The target was a UTP--glucose-1-phosphate uridylyltransferase from the Pentapetalae group of flowering plants, an enzyme that makes UDP-glucose. The sequence used may represent a single domain.

Target sequence: MINLGSEFEKISDFLSRFRSIPSIIELDSLTVRGDVWFGENITLKGRVSIAAKPGMKLEIPDGVVIENKDISEAVDM

The site lay near the N-terminus of this sequence. It comprised target residues Ile2 and Leu4 in strand structure, Ile11, Phe14 and Leu15 in helix, and Phe8, Glu9, Lys10, Ile21 and Ile24 in loops. The binder was a nanobody of 123 residues.

Starting design: QVQLQESGGGLVQAGGSLRLSCTTSGLTLNNYILSWFRQAPGEEREFVGAILWLFGSKDYADSVKGRFTISRDNAKNTFYLQMNSLKTEDTAVYYCAAGDWSRGLKPEDFDYWGQGTQVTVSS

Predicted complex (target, then binder):
């Protein structure tokens, strides 16, 4: 199950926020809210929730593996 | 073997509705954009709308926003174009197409195409 916020509603908005296609082979669910930007070679596994704080930009670094986590800041990675 | 097959075209009066279907086979759609294009005689193919299959993000041409809606049935590898409030200007052959999301939304970015289905809107 994948649930994206309004920042990803259009395909052009989605493509601008993902530098490459993430690996989702082991993904069970993804929720994204707010101004989130994904780097290259991201891997998402299990239940993942990513929520940028209101008014803030959250950048997911290249090569990050996120597994069964709730991310709201860089330190949560 | 990849196949895309459109269905649901036909003749309809202006103001009416039609629903087009595009069934896919031989392709794992998770990394694909599925799109509708249309072409009237003597014109180039025109983007109508698209869906990013796995993530559900959608785009529509300005000329059809508010009237056309794309949806999908993941279990059937099928996506749809619901066309409401049809106008004579919507008359065209409608094509479905599939392309890798990394490429874009122009006709040359799509690797696989259906054969097309005629939609004719009469006044």

Residues were numbered sequentially along each chain, not by an antibody scheme. Every structure and every change in binding described here was computed, and none was measured. Each step applied its edits to the best design so far, called the reference, which at first was the starting design.

## Step 1: Position 55

Bearing the Phe55Glu substitution in CDR2, the binder was predicted to bind the target far less strongly. Phe55 had rested against target Ile2, Leu4, Phe14 and Pro22, whereas the variant could not be placed reliably. A carboxylate among these nonpolar groups would probably lose its water without gaining a partner. The edit was discarded.

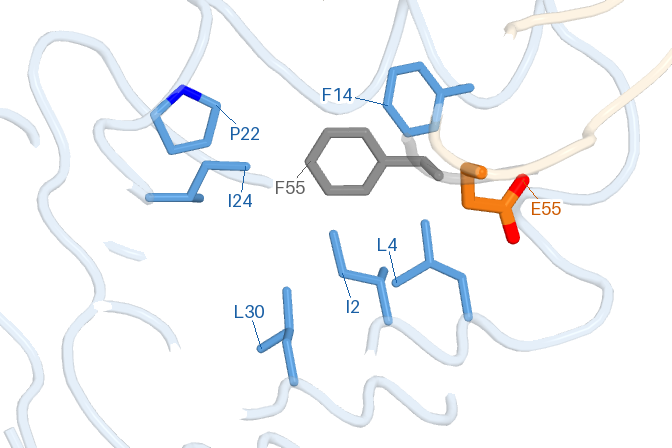
Phe55Glu is shown near target Ile2, Leu4, Phe14 and Pro22, with the old side chain gray, the new one orange and target residues blue. Each close-up shows one of several predicted models, with close polar atoms joined by dashes; the text goes by what most predictions agree on, which may be fewer bonds.

## Step 2: Positions 31 and 52

With Asn31Leu in CDR1 and Leu52Phe in CDR2 in place, predicted binding was much weaker than for the reference. Asn31 had contacted target Ile21 and Leu52 had met target Phe14, but the variant had no dependable binding mode. The larger ring may have crowded Phe14, although the two edits could not be separated. Neither was kept.

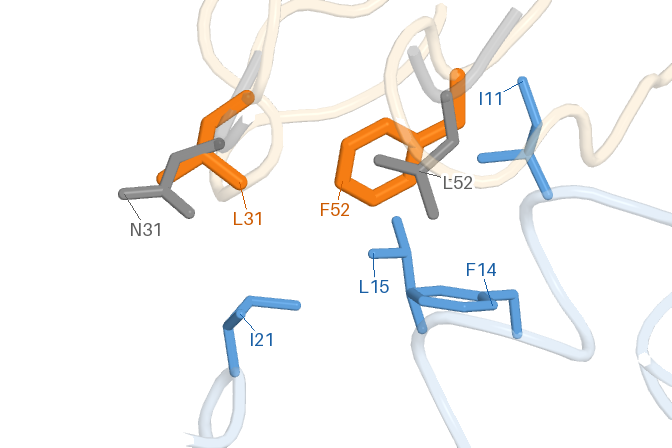
Asn31Leu and Leu52Phe are shown with target Ile11, Phe14, Leu15 and Ile21.

## Step 3: Position 57

When the CDR2 variant Ser57Arg was assessed, it bound far less strongly than the reference in the prediction. Ser57 had hydrogen-bonded to the backbone of target Phe8 while lying against Ile11. No convincing complex emerged with arginine, which suggested that a long, charged side chain could not fit so close to the target's main chain. Serine was retained.

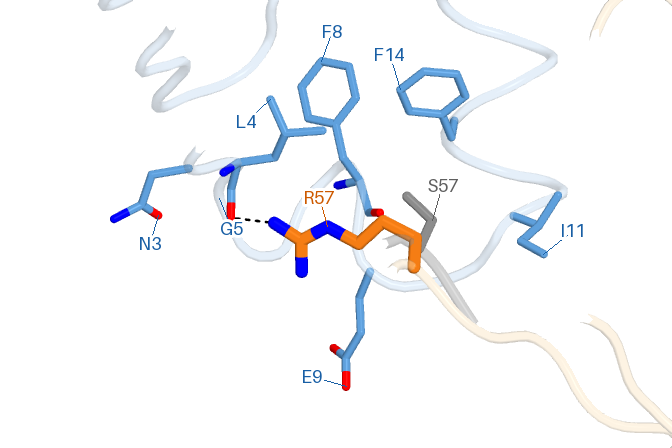
Ser57Arg is shown with target residues including Phe8, Glu9, Ile11 and Phe14.

## Step 4: Position 54

Bearing Leu54Ile in CDR2, the binder was expected to bind with essentially unchanged strength. Isoleucine touched target Ile24 just as leucine had, so the position of the branch in this aliphatic side chain appeared to matter little. The reference stayed as it was.

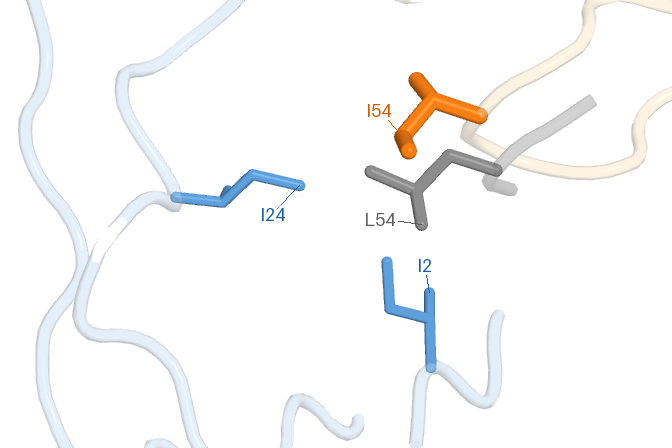
Leu54Ile is shown beside target Ile2 and Ile24.

## Step 5: Positions 55 and 102

With Phe55Tyr in CDR2 and Ser102Thr in CDR3, computed binding was stronger than for the reference. Tyr55 preserved the ring's contacts with target Ile2, Leu4 and Phe14 but lost that with Pro22. Neither residue at position 102 engaged the target consistently. The contacts did not explain the gain, and neither edit could be credited alone. Both entered the new reference.

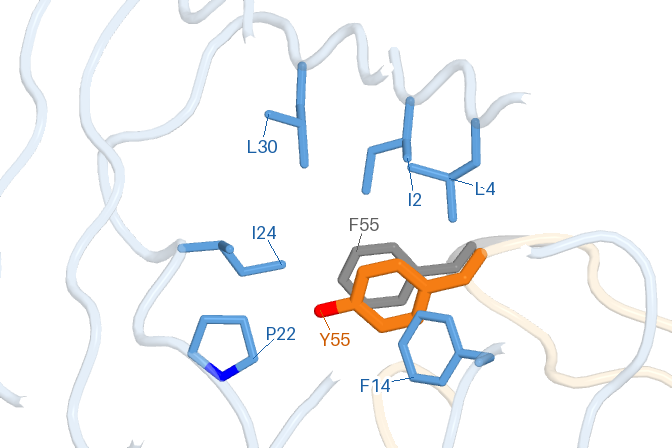
Phe55Tyr is shown among target Ile2, Leu4, Phe14 and Pro22.

## Step 6: Positions 54 and 58

The variant combining Leu54Ala and Lys58Thr, both in CDR2, was predicted to bind far less strongly than the reference. Leu54 had by then been touching target Ile2 as well as Ile24, and Lys58 had formed a main-chain hydrogen bond with target Glu9. The variant's placement was uncertain. Alanine removed nonpolar surface, a plausible cost, but this step alone could not apportion the loss. The pair was rejected.

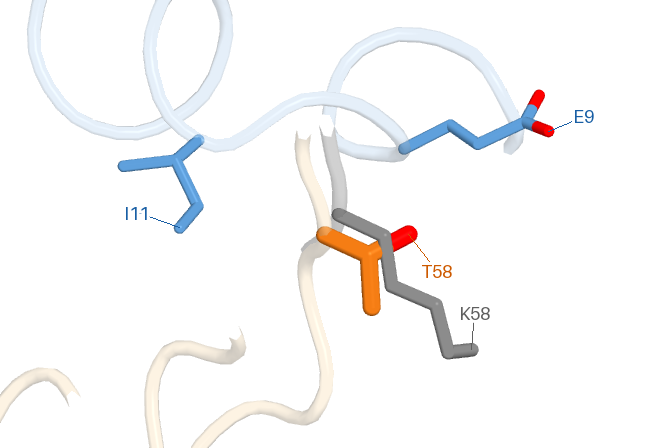
Lys58Thr is shown next to target Glu9 and Ile11.

## Step 7: Positions 33 and 58

Bearing Ile33Ala in CDR1 together with Lys58Thr, the binder was modelled as binding more strongly. Ala33 gave up the contact with target Ile11, while Thr58 kept the main-chain bond to target Glu9 and added one to Ile11. Binder Leu52 now reached Ile11, and Ser57 reached target Phe14. Binder Asn31 left target Ile21, Asp59 lost its hydrogen bond to the Ile11 backbone, and framework Lys65 no longer lay near the like charge of target Lys10.

The smaller residue at 33 may have let the target settle against CDR2, and threonine favors an extended backbone suited to such bonding. Neither edit was isolated, and both were carried forward.

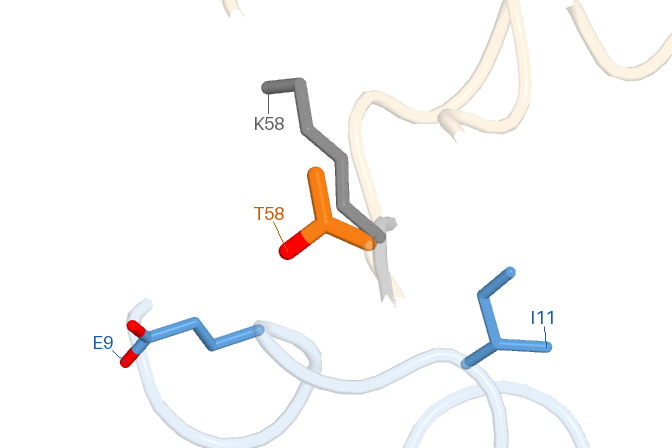
Lys58Thr is shown alongside target Glu9 and Ile11.

## Step 8: Positions 52 and 55

With Leu52Phe and Tyr55Trp in place, predicted binding fell far below that of the reference. Leu52 had lain against target Ile11 and Phe14, and Tyr55 against Ile2, Leu4 and Phe14. Enlarging both residues around the same target ring may have overfilled the space, as no reliable arrangement was found. Leu52Phe had also featured in step 2, likewise with a second edit. Both edits were dropped.

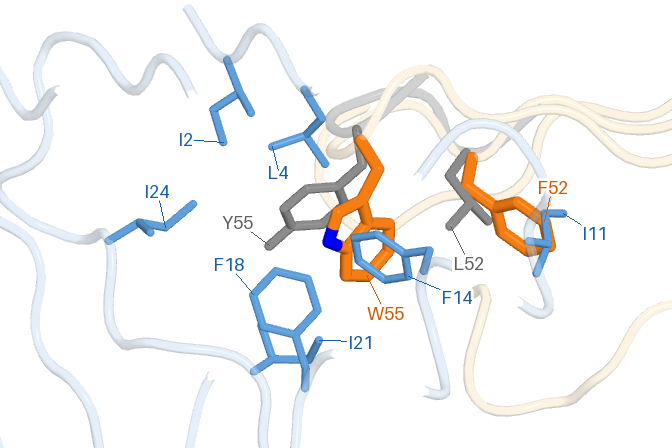
Leu52Phe and Tyr55Trp are overlaid on the earlier design's pose, with target Ile2, Leu4, Ile11 and Phe14.

## Step 9: Positions 57 and 105

Assessment of Ser57Tyr with the CDR3 edit Leu105Tyr gave much weaker computed binding than the reference. Ser57 had bonded to the target Phe8 backbone and sat against Ile11 and Phe14, whereas Leu105 had only grazed Ile11. The variant could not be positioned with confidence. Crowding at 57 would agree with the arginine result, though Tyr105 may have contributed. The reference was unchanged.

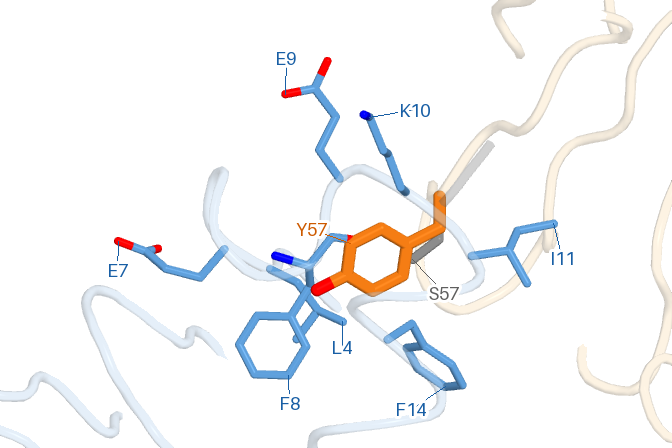
Ser57Tyr is overlaid on the earlier design's pose, near target Phe8, Glu9, Ile11 and Phe14.

## Step 10: Position 54

Bearing Leu54Ala alone, the binder was predicted to bind less strongly. Leucine had made firm contact with target Ile2, which alanine scarcely reached, so lost nonpolar contact was the likely cause. This suggested that Leu54Ala had contributed to the larger loss in step 6, albeit in a different background. Leucine was kept.

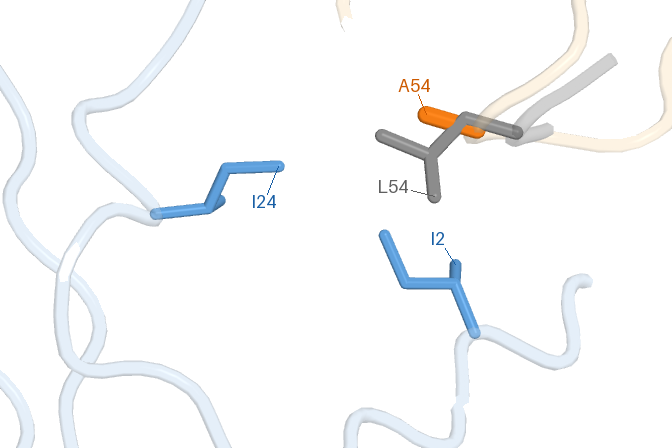
Leu54Ala is shown with target Ile2 and Ile24.

## Step 11: Positions 55 and 59

With Tyr55Phe and Asp59Gly in CDR2, binding was expected to be far weaker than for the reference. Tyr55 had met target Ile2, Leu4 and Phe14, and Asp59 had rested on Ile11. The variant yielded no trustworthy complex. Since phenylalanine had served at 55 in the starting design, suspicion fell on glycine, which removes a side chain and can loosen the backbone, but its effect was not isolated. Neither edit was adopted.

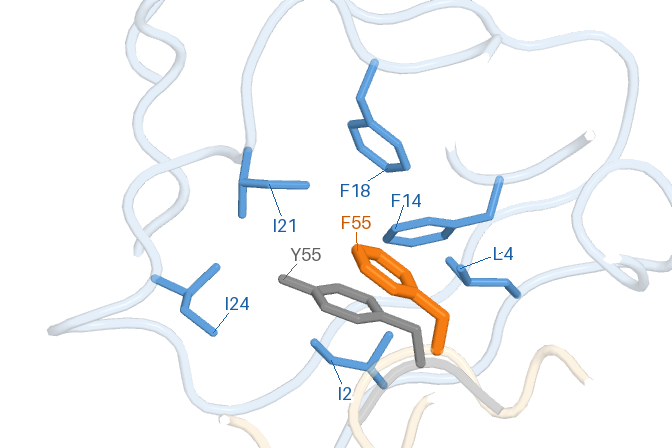
Tyr55Phe is overlaid on the earlier design's pose, with target Ile2, Leu4 and Phe14.

## Step 12: Position 54

The Leu54Lys variant bound much less strongly than the reference in the calculation. Leucine's contact with target Ile2 gave way to an ill-defined binding mode. The loss exceeded that with alanine, suggesting that a charge beside this nonpolar surface cost more than a shortened side chain. The edit was set aside.

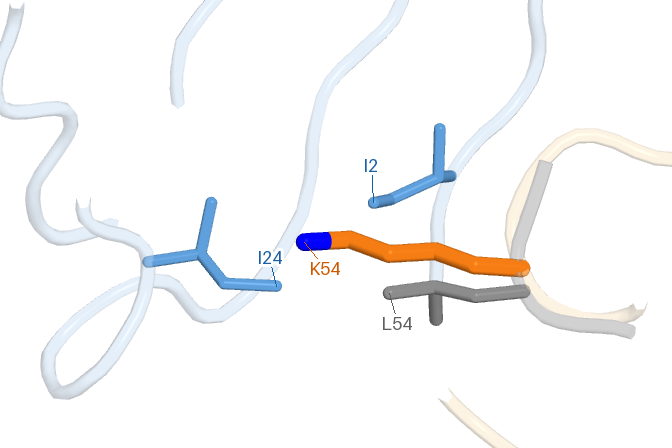
Leu54Lys is overlaid on the earlier design's pose, beside target Ile2 and Ile24.

## Step 13: Position 101

Bearing Trp101Phe in CDR3, the binder was predicted to bind far more strongly. Phenylalanine contacted target Phe14, Leu15 and Ile21, as tryptophan had. Elsewhere, binder Asn30 gained contact with target Ile24 and Leu105 settled against Ile11, while Leu54 largely withdrew from Ile2. The smaller, wholly nonpolar ring may have fitted this patch better and allowed neighboring residues to close in. This variant became the reference.

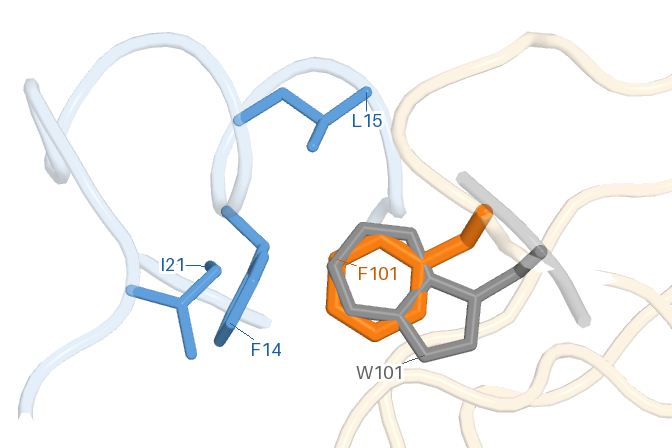
Trp101Phe is shown against target Phe14, Leu15 and Ile21.

## Step 14: Positions 55 and 57

With Tyr55Phe and Ser57Gln in place, modelled binding was much weaker than for the reference. Tyr55 had engaged target Ile2, Leu4 and Phe14, and Ser57 the Phe8 backbone, Ile11 and Phe14. No secure placement was obtained for the variant. Glutamine, like arginine and tyrosine, was probably too large for position 57, although the loss of the Tyr55 hydroxyl could not be excluded as a cause. Both edits were discarded.

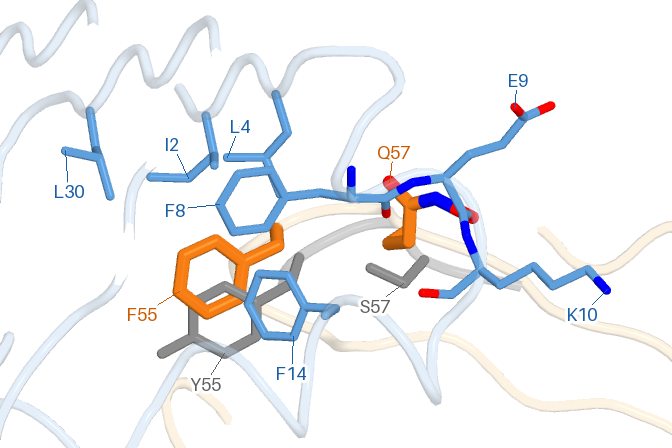
Tyr55Phe and Ser57Gln are shown with target Ile2, Leu4, Phe8 and Phe14.

## Step 15: Position 55

Evaluated in turn, the Tyr55Glu variant was predicted to bind far less strongly than the reference. The ring that had lain on target Ile2, Leu4 and Phe14 was gone, and the complex was no longer well defined. As in step 1, this nonpolar cluster appeared to offer nothing to an acidic side chain. Tyrosine remained.

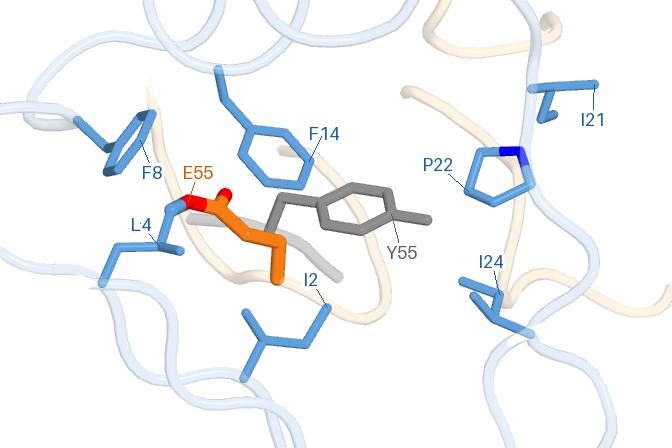
Tyr55Glu is shown among target Ile2, Leu4, Phe8 and Phe14.

## Step 16: Position 54

Bearing Leu54Phe, the binder was computed to bind less strongly. Leucine had only brushed target Ile2 and Ile24 in this reference, and phenylalanine kept just a marginal contact with Ile2. The added bulk gained no contact, but such slight differences did not fully explain the loss. The edit was not retained.

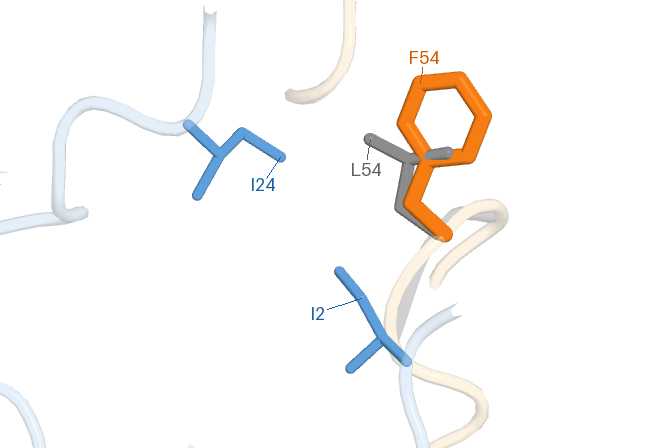
Leu54Phe is shown near target Ile2 and Ile24.

## The resulting design and the requirements of the site

The best design overall was that of step 13, carrying Ile33Ala, Phe55Tyr, Lys58Thr, Trp101Phe and Ser102Thr. It was predicted to bind far more strongly than the starting design, through a confidently modelled interface.

Final design: QVQLQESGGGLVQAGGSLRLSCTTSGLTLNNYALSWFRQAPGEEREFVGAILWLYGSTDYADSVKGRFTISRDNAKNTFYLQMNSLKTEDTAVYYCAAGDFTRGLKPEDFDYWGQGTQVTVSS

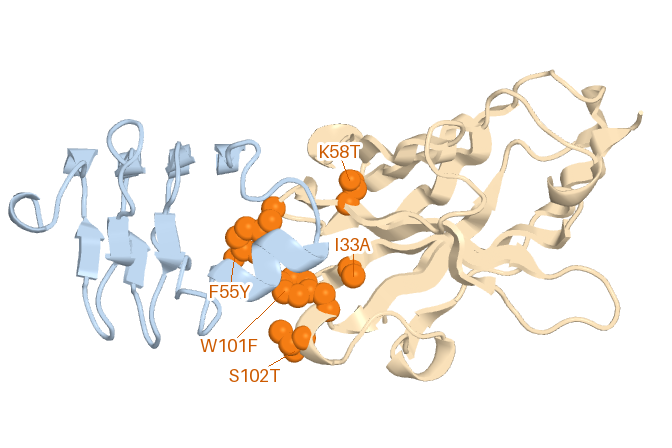
The whole final complex is shown with the target pale blue, the binder pale orange and the side chains that differ from the start as orange spheres.

The predictions favored a binder that surrounded target Ile11 and Phe14 with closely fitting side chains. Binder position 55 called for an aromatic ring against target Ile2, Leu4 and Phe14, with tyrosine in the best design. At position 101, phenylalanine was clearly preferred to tryptophan against target Phe14, Leu15 and Ile21. Leu52 spanned target Ile11 and Phe14, Asp59 and Leu105 also met Ile11, and Asn30 covered Ile24.

The favored polar contacts were with the target's backbone, from a small serine at 57 to Phe8 and from the main chain of Thr58 to Glu9 and Ile11. Threonine at 58 was favored in combination with alanine at 33. The peripheral position 54 was best served by a medium-sized aliphatic residue, leucine or isoleucine, rather than alanine or phenylalanine.

The predictions argued against glutamate at 55, lysine at 54 and large side chains at 57. Phenylalanine at 52, tryptophan at 55 and glycine at 59 also appeared best avoided, though with less certainty, because each was examined only alongside another edit.